Substitutions in a nanobody against a Listeria DUF2577 domain-containing protein

The surface this nanobody covered on its target, a DUF2577 domain-containing protein from Listeria, consisted of a helix bearing two glutamates and a methionine, an adjoining strand and nearby loops.

Target sequence: MKKQIQSIVKGVLNSEVLADFVPGEILNIAPLSVKINDNDKLILSGEQVQITEGFMERGPVEGDRVLCARLKGGQLFVVLDRLI

Starting nanobody: DVQLVESGGGLVQPGGSLRLSCAASGFTSSIRVMGWFRQAPGKEREFIGAITLKGGNTYYAVSEKGRFTISRDNSKNTLYLQMNSLRPEDTAVYYCAAPGSLLFNLDKPSSYDYWGQGTLVTVSS

Predicted complex (target, then binder):
């Protein structure tokens, strides 16, 4: 009973599409390309990554360290702002 | 609610220069970024570059770097595209555009909600 309930709870949590925040580095602005978690195998581009208009107005450049929101189970990342 | 009108297109010889203008009107206080695109016959719209209205930061497509310059006159809500050393492959309809959403990609036409009708540039001898 107790172990079966725990398994059901873990199953529900794993089925949820949760957002979280990850660090990144801007590799290019146009087209937008971002490396996630300092991992050369996690380079996002195209429709997978977008930037906020507010951050864009502040003049992001290649090499900026940024905070990203990971959405839709990793289908979309949003570059939120520069980390300093 | 935002209206964009391009002007300054025309016929120019190879090696020539041309300056395009984009006048913005209507509810323009929310615009923070403006971009230039072009579309040659039978091709998709191609990003040229963009400017942020605060701070004046410019970003260019790699293929056009060095020949084209984007600038803006804040007092007139006018965006400019200075094109130098023009080539026949620069023949296209040129568009200015502005996004209307909080999230976007600078170089993707789908990120822009407001578009002008375009101005034709023909580079031919």
């Amino acid at each position: 009973m107790k172990k079966q309930i725990q398994s059901i709870v873990k199953g529900v949590l794993n089925s949820e599409v949760l957002a979280d925040f990850v660090p990144g580095e801007i590799l290019n602005i146009a087209p937008l390309s971002v490396k996630i978690n300092d991992n050369d195998k996690l380079i996002l581009s195209g429709e997978q990554v977008q930037i906020t208009e507010g951050f864009m107005e502040r003049g992001p450049v290649e090499g900026d360290r940024v905070l990203c929101a990971r959405l839709k189970g990793g289908q979309l990342f949003v570059v939120l702002d520069r980390l300093i | 609610d935002v209206q964009l009108v391009e002007s300054g297109g025309g016929l120019v010889q190879p090696g020539g220069s041309l300056r395009l203008s984009c006048a913005a009107s209507g509810f323009t206080s929310s615009i923070r970024v403006m971009g230039w695109f072009r579309q040659a016959p039978g091709k998709e719209r191609e990003f040229i570059g963009a400017i942020t209205l605060k701070g004046g930061n410019t970003y260019y497509a790699v293929s056009e770097k060095g020949r084209f310059t984007i600038s803006r006159d804040n007092s007139k809500n006018t965006l400019y595209l200075q094109m130098n050393s023009l080539r026949p492959e620069d023949t296209a309809v040129y568009y200015c555009a502005a996004p209307g959403s909080l999230l976007f990609n600078l170089d993707k036409p789908s990120s822009y909600d407001y578009w002008g009708q375009g101005t034709l540039v023909t580079v031919s001898s």

All structures and binding outcomes here were estimated by computation, and none was measured. Numbering runs sequentially along each chain, without an antibody scheme. Each candidate was made from the template, meaning the best design so far, and all substitutions were in the binder.

1. The first candidate combined F to K at position 104 with D to T at position 107, both in CDR3. F104 had paired its backbone with target I51 and rested against E53 and M56, while D107 lay against target A30 and P31. Owing to these substitutions, the predicted complex weakened, and the starting design remained the template. No reliable binding pose emerged. Replacing an aromatic ring with a charge beside methionine may have been costly, but neither change was tested alone.

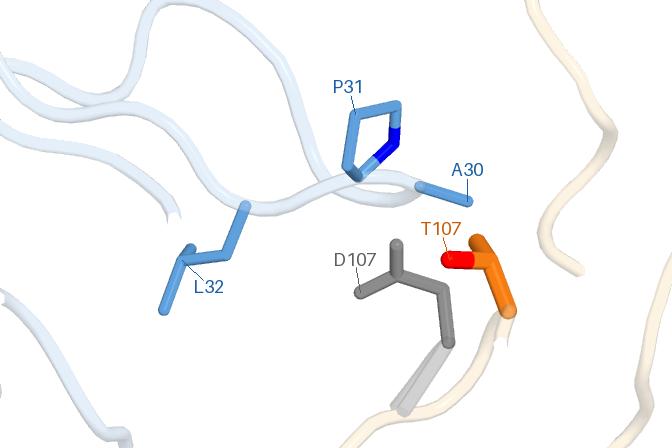
D to T at position 107 near target A30, P31 and L32, with the old side chain gray, the new one orange and target residues blue. Each close-up shows one of several predicted models, with close polar atoms joined by dashes; the discussion ignores those that don't recur across predictions.

2. K to L at position 108 changed a CDR3 residue with no steady target contact. The leucine form was predicted to grip just as tightly and was not kept. L108 reached target G46 and E47. Elsewhere, binder T52 met target M56, and binder V62 touched target P31 and formed a backbone hydrogen bond with A30. These extra contacts brought no evident benefit.

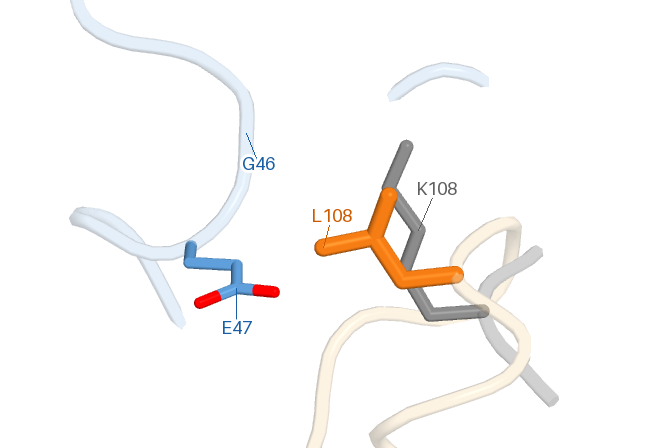
K to L at position 108, with target G46 and E47.

3. Y to H at position 59 in CDR2 came with S to G at position 110 in CDR3. Y59 had nestled among target I29, M56, G59 and P60, hydrogen bonding to the P60 backbone, whereas S110 had no steady partner. The pair was expected to weaken the complex and was dropped. The binder could not be placed with confidence. Losing the well-connected tyrosine seemed the likelier cause, although glycine could also have loosened CDR3.

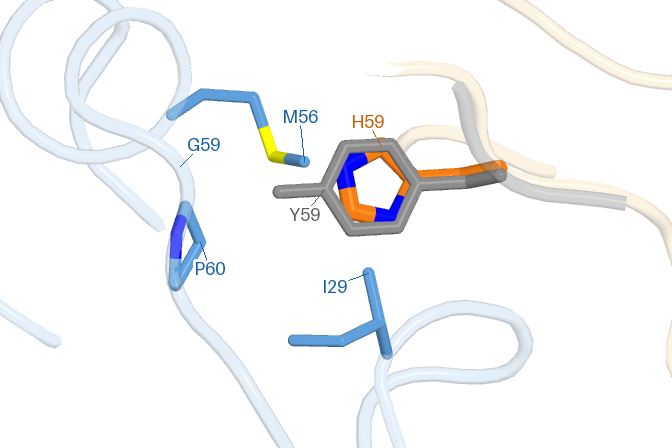
Y to H at position 59, with target I29, M56, G59 and P60.

4. Y to F at position 59 removed only the hydroxyl from the tyrosine that had bonded to target P60. With this modification, predicted affinity fell, and the template stood. There was no dependable pose to inspect, but since phenylalanine preserved the ring, the hydroxyl's hydrogen bond probably mattered.

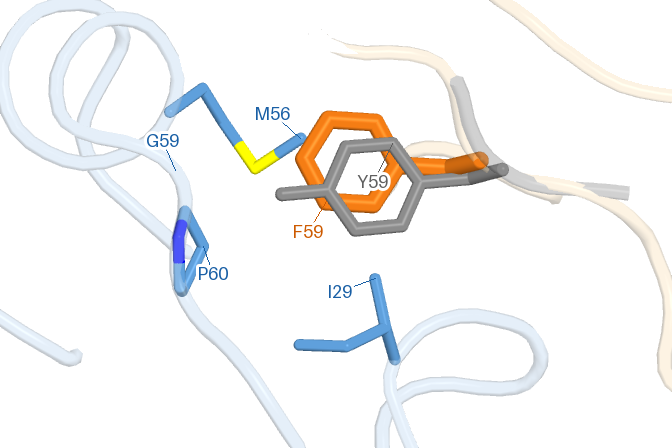
Y to F at position 59, with target I29, M56, G59 and P60.

5. S to A at position 110 took the hydroxyl off a residue with no lasting hold on the target. The modelled complex stayed as stable as before, so the template kept serine. Alanine found no steady partner either, suggesting that this side chain contributed little.

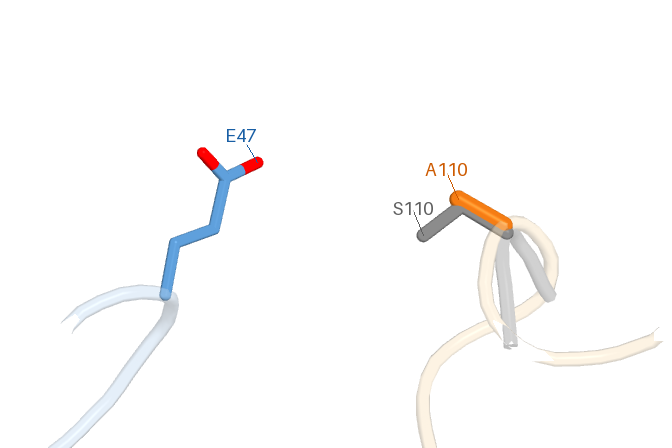
S to A at position 110, with target E47.

6. N to T at position 57 altered a CDR2 residue lying against target G59. The threonine form gripped just as tightly in the prediction and was set aside. It touched the same glycine, so one small polar side chain apparently served as well as the other.

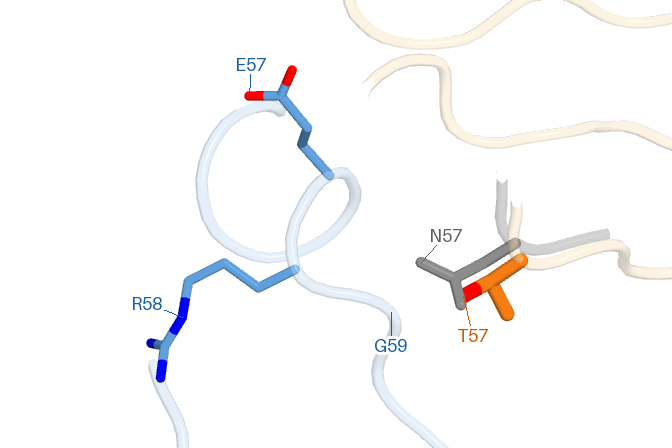
N to T at position 57, with target E57, R58 and G59.

7. L to V at position 103 shortened a CDR3 side chain that had covered target Q50, T52 and V78. This substitution was expected to strengthen the complex, and the candidate became the template. V103 retained target Q50 and V78, while binder K54 lost its contact with target E57. The contacts did not explain the gain. Possibly valine, which favors extended backbones, steadied the pairing of neighboring F104 with the target strand.

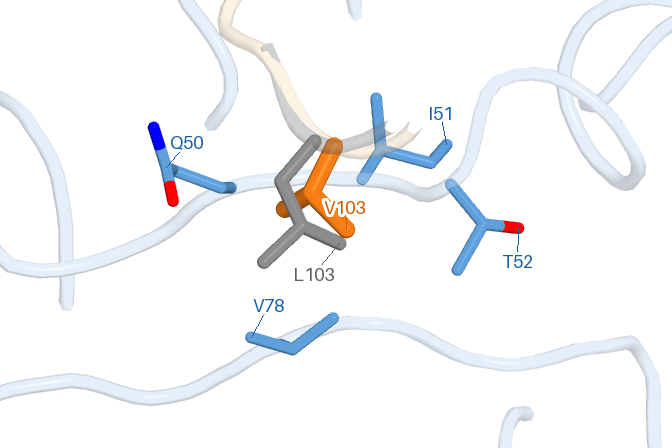
L to V at position 103, with target Q50, I51, T52 and V78.

8. L to H at position 102 changed a CDR3 residue that had bonded backbone to backbone with target E53. Computed affinity held steady through this modification, and leucine stayed. Histidine preserved that bond and added another to E53. An exposed hydrogen bond often gains little over bonds to water, which may have been the case here.

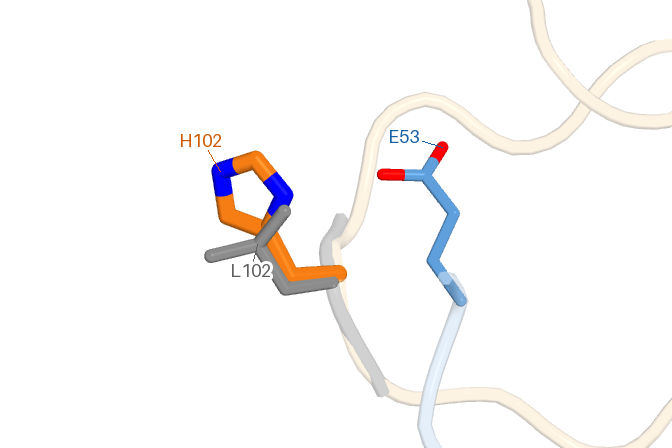
L to H at position 102, with target E53.

9. S to R at position 30 in CDR1 was paired with K to V at position 108. S30 had only grazed target E53, and K108 in this template touched target G46. The predicted complex remained as strong as before, and neither change was kept. Arginine still just brushed the glutamate, and valine still met the glycine. Binder P99 and N105 picked up target E53 and L32 respectively, while binder N57 and D107 let go of target G59 and A30, perhaps an even exchange.

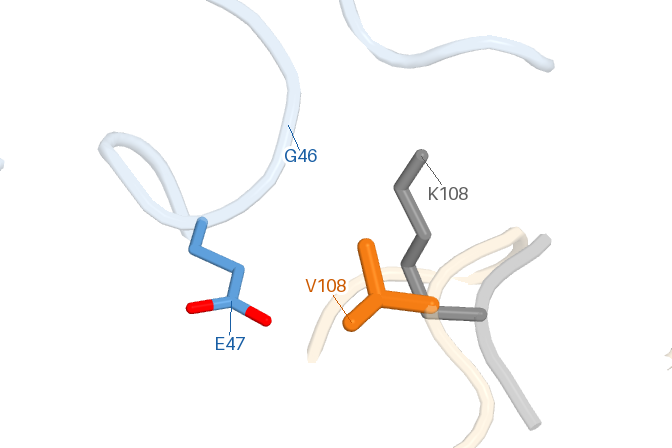
K to V at position 108, with target G46 and E47.

10. I to S at position 31 replaced a CDR1 residue that had no consistent contact. The serine form was predicted to hold the target equally well, leaving the template unchanged. S31 skimmed target E53. The backbones of binder R32 and V33 bonded to that glutamate, and the backbone of binder L53 to target E57. However, binder R32 lost its salt bridge to target E57 and binder N57 left target G59, so gains and losses may have cancelled.

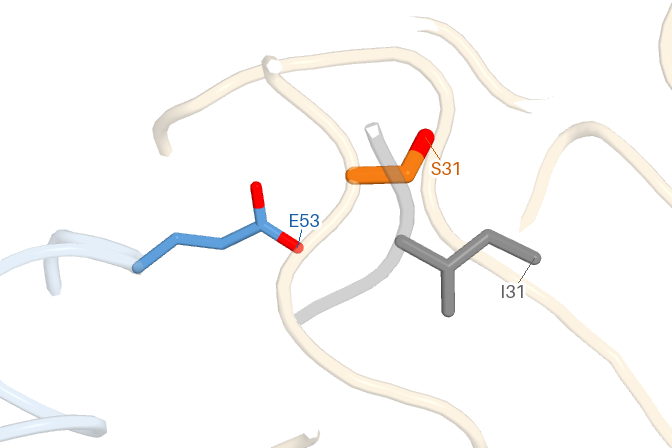
I to S at position 31, with target E53.

11. T to H at position 52 in CDR2 came with K to E at position 108. Binder T52 had leaned on target M56 and E57, and K108 on target G46. The pair was expected to leave binding unchanged and was not adopted. H52 kept the packing and added hydrogen bonds to target E53, while E108 sat against the like-charged target E47. The salt bridge to target E57 passed from binder R32 to K54, and binder N57 traded target G59 for a bond to the M56 backbone. Repulsion may have offset the new bonds, or both substitutions may have mattered little.

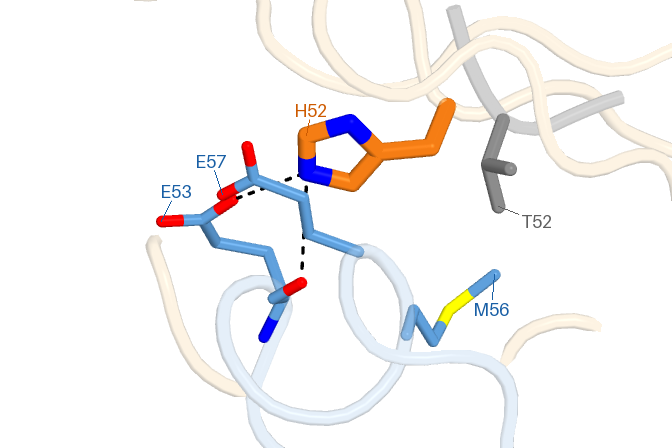
T to H at position 52, with target E53, M56 and E57.

12. L to K at position 102 put a positive charge on the residue whose backbone bonded to target E53. Through this modification, predicted affinity rose, and K102 joined V103 in the template. This model showed only the same backbone bond. Attraction to the acidic helix was a plausible reason, and would fit the lack of gain from histidine, which is mostly uncharged at neutral pH.

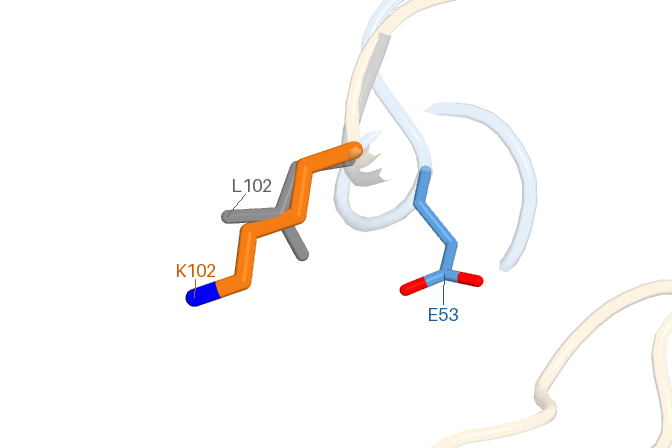
L to K at position 102, with target E53.

13. F to T at position 104 was combined with N to S at position 105. F104 had paired with the backbone of target I51 and pressed against I51, E53 and M56. N105 had bonded to the backbone of target V49 and touched Q50. Owing to these substitutions, the modelled complex weakened greatly, and both were discarded. No trustworthy pose was found. The smaller side chains probably left the center of the interface poorly filled, though their effects could not be separated.

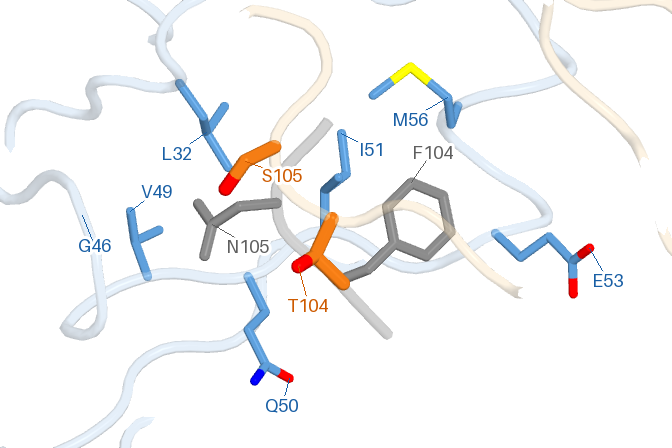
F to T at position 104 and N to S at position 105, with target V49, Q50, I51, E53 and M56.

14. G to R at position 55 in CDR2 accompanied F to K at position 104. G55 had made only glancing contact with target E57, while F104 covered target I51, E53 and M56. This form was predicted to grip far less tightly and was rejected. Its placement was uncertain. Every candidate lacking F104 had fared worse, which pointed to the ring, although each carried a second substitution.

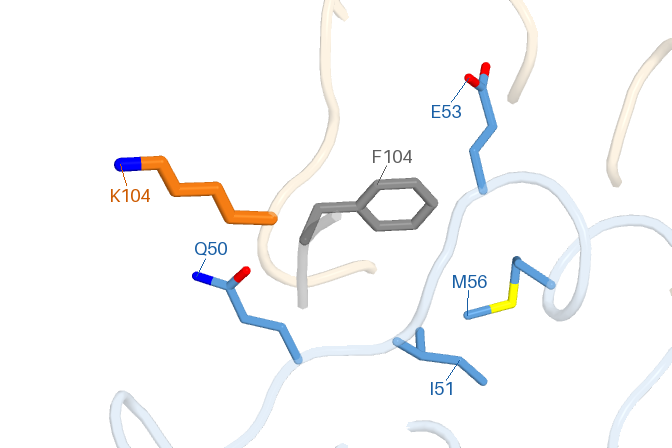
F to K at position 104, with target Q50, I51, E53 and M56.

15. N to F at position 57 was tried with K to L at position 108. The old residues had touched target G59 and G46 respectively. The pair was expected to strengthen the complex, and both entered the template. F57 spread across target E57, R58 and G59, and L108 across target G46 and E47. Binder N105 gained contact with target L32, and binder D107 bonded to that residue's backbone while leaving target A30. Since L108 alone had been neutral earlier, the broad ring was the likelier contributor, but it was never tested separately.

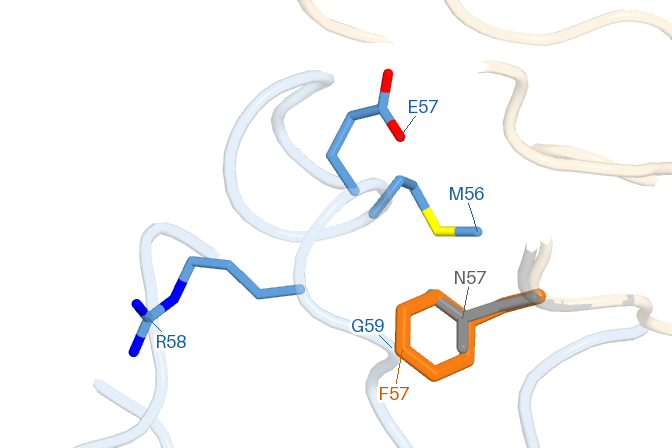
N to F at position 57, with target M56, E57, R58 and G59.

16. G to S at position 55 added a side chain where the binder backbone now bonded to target E57. Computed affinity held steady, and glycine was retained. Serine kept that bond and made further ones to the same glutamate, and binder D107 regained target A30. The cost of displacing water may have absorbed any benefit.

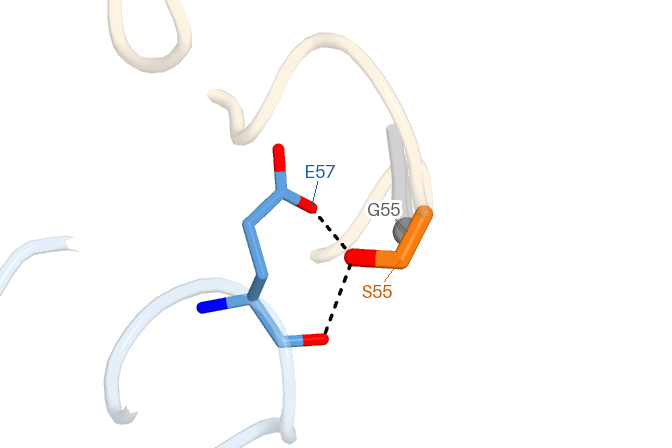
G to S at position 55, with target E57.

17. R to K at position 32 in CDR1 came with N to F at position 105. R32 had lain against target E53 and E57, forming a salt bridge with the latter. N105 had touched target L32 and bonded to the backbones of G46 and V49. With these substitutions, the predicted complex weakened sharply, and the template stood. K32 reproduced arginine's contacts, but F105 rested on target G46 and E47 without hydrogen bonds. Binder V62 lost its backbone bond to target A30, and binder K102 lost both the backbone bond and the salt bridge it had by then with target E53. Position 105 therefore looked the likelier cause.

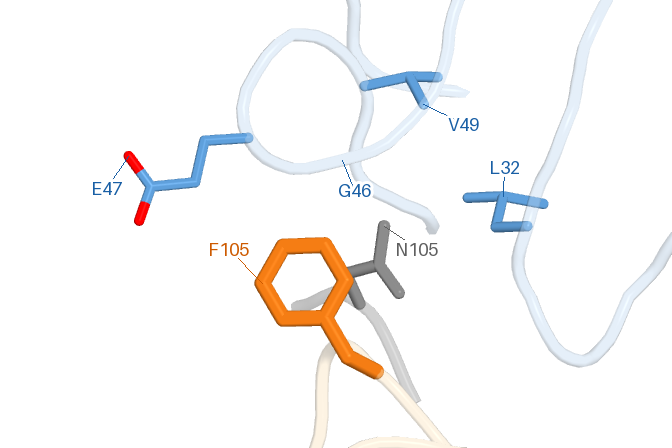
N to F at position 105, with target L32, G46, E47 and V49.

18. G to S at position 55 was paired with N to F at position 105. The glycine backbone had bonded to target E57, and the asparagine had engaged target L32, G46 and V49. This form gripped far less tightly in the prediction and was dropped. It yielded no convincing pose. Because S55 alone had been tolerated, suspicion fell on F105.

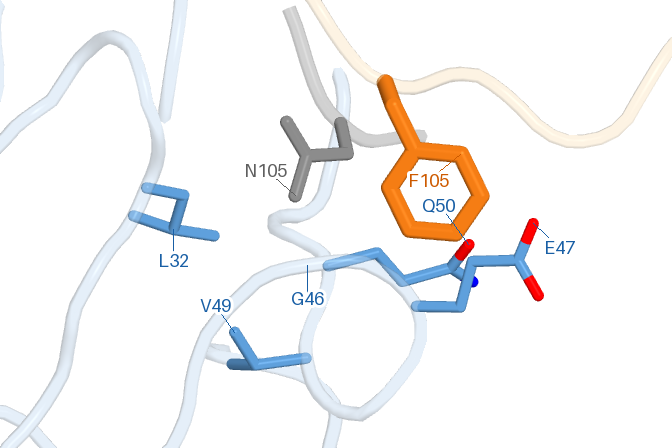
N to F at position 105, with target L32, G46, E47, V49 and Q50.

19. N to F at position 105, on its own, replaced the amide that had touched target L32 and bonded to G46 and V49. It was expected to weaken the complex severely and was not kept. The ring lay against target G46, E47 and Q50, while binder K102 lost both links to target E53 and binder V103 left target V78. This substitution was thus enough for a large loss, probably because a bulky ring unable to make the amide's bonds displaced the neighboring stretch of CDR3.

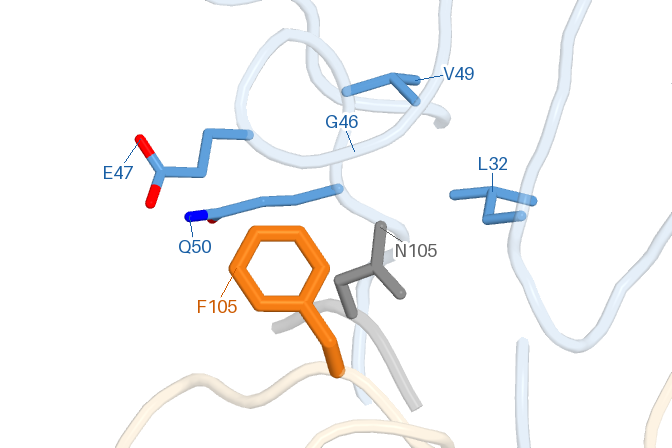
N to F at position 105, beside target L32, G46, E47, V49 and Q50.

The best design was candidate 15, carrying N to F at position 57, L to K at position 102, L to V at position 103 and K to L at position 108. Its predicted binding was far better than that of the starting nanobody, with moderate confidence in the modelled interface.

Final sequence: DVQLVESGGGLVQPGGSLRLSCAASGFTSSIRVMGWFRQAPGKEREFIGAITLKGGFTYYAVSEKGRFTISRDNSKNTLYLQMNSLRPEDTAVYYCAAPGSKVFNLDLPSSYDYWGQGTLVTVSS

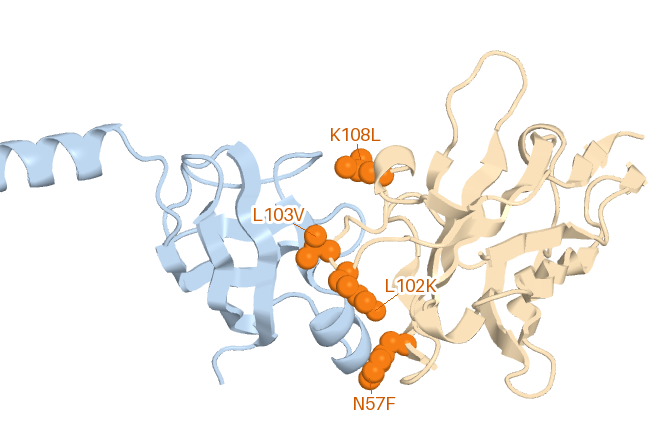
The whole final complex, with the target pale blue, the binder pale orange and side chains that differ from the start as orange spheres.

Overall, the predictions favored a CDR3 that ran along the target strand and bonded to its backbone. Lysine suited position 102 near target E53, valine suited 103 over target Q50 and V78, and asparagine at 105 supplied hydrogen bonds to target G46 and V49. Phenylalanine at 104, against target I51 and M56, also seemed worth preserving, though that evidence came from paired substitutions. In CDR2, the models favored tyrosine at 59, with its hydroxyl available to target P60, and probably an aromatic ring at 57, which arrived together with leucine at 108.

The changes to avoid were a bulky ring at 105, loss of the tyrosine at 59 and, less certainly, a small or charged residue at 104. Extra hydrogen bonds to the target's helix glutamates repeatedly brought no predicted gain.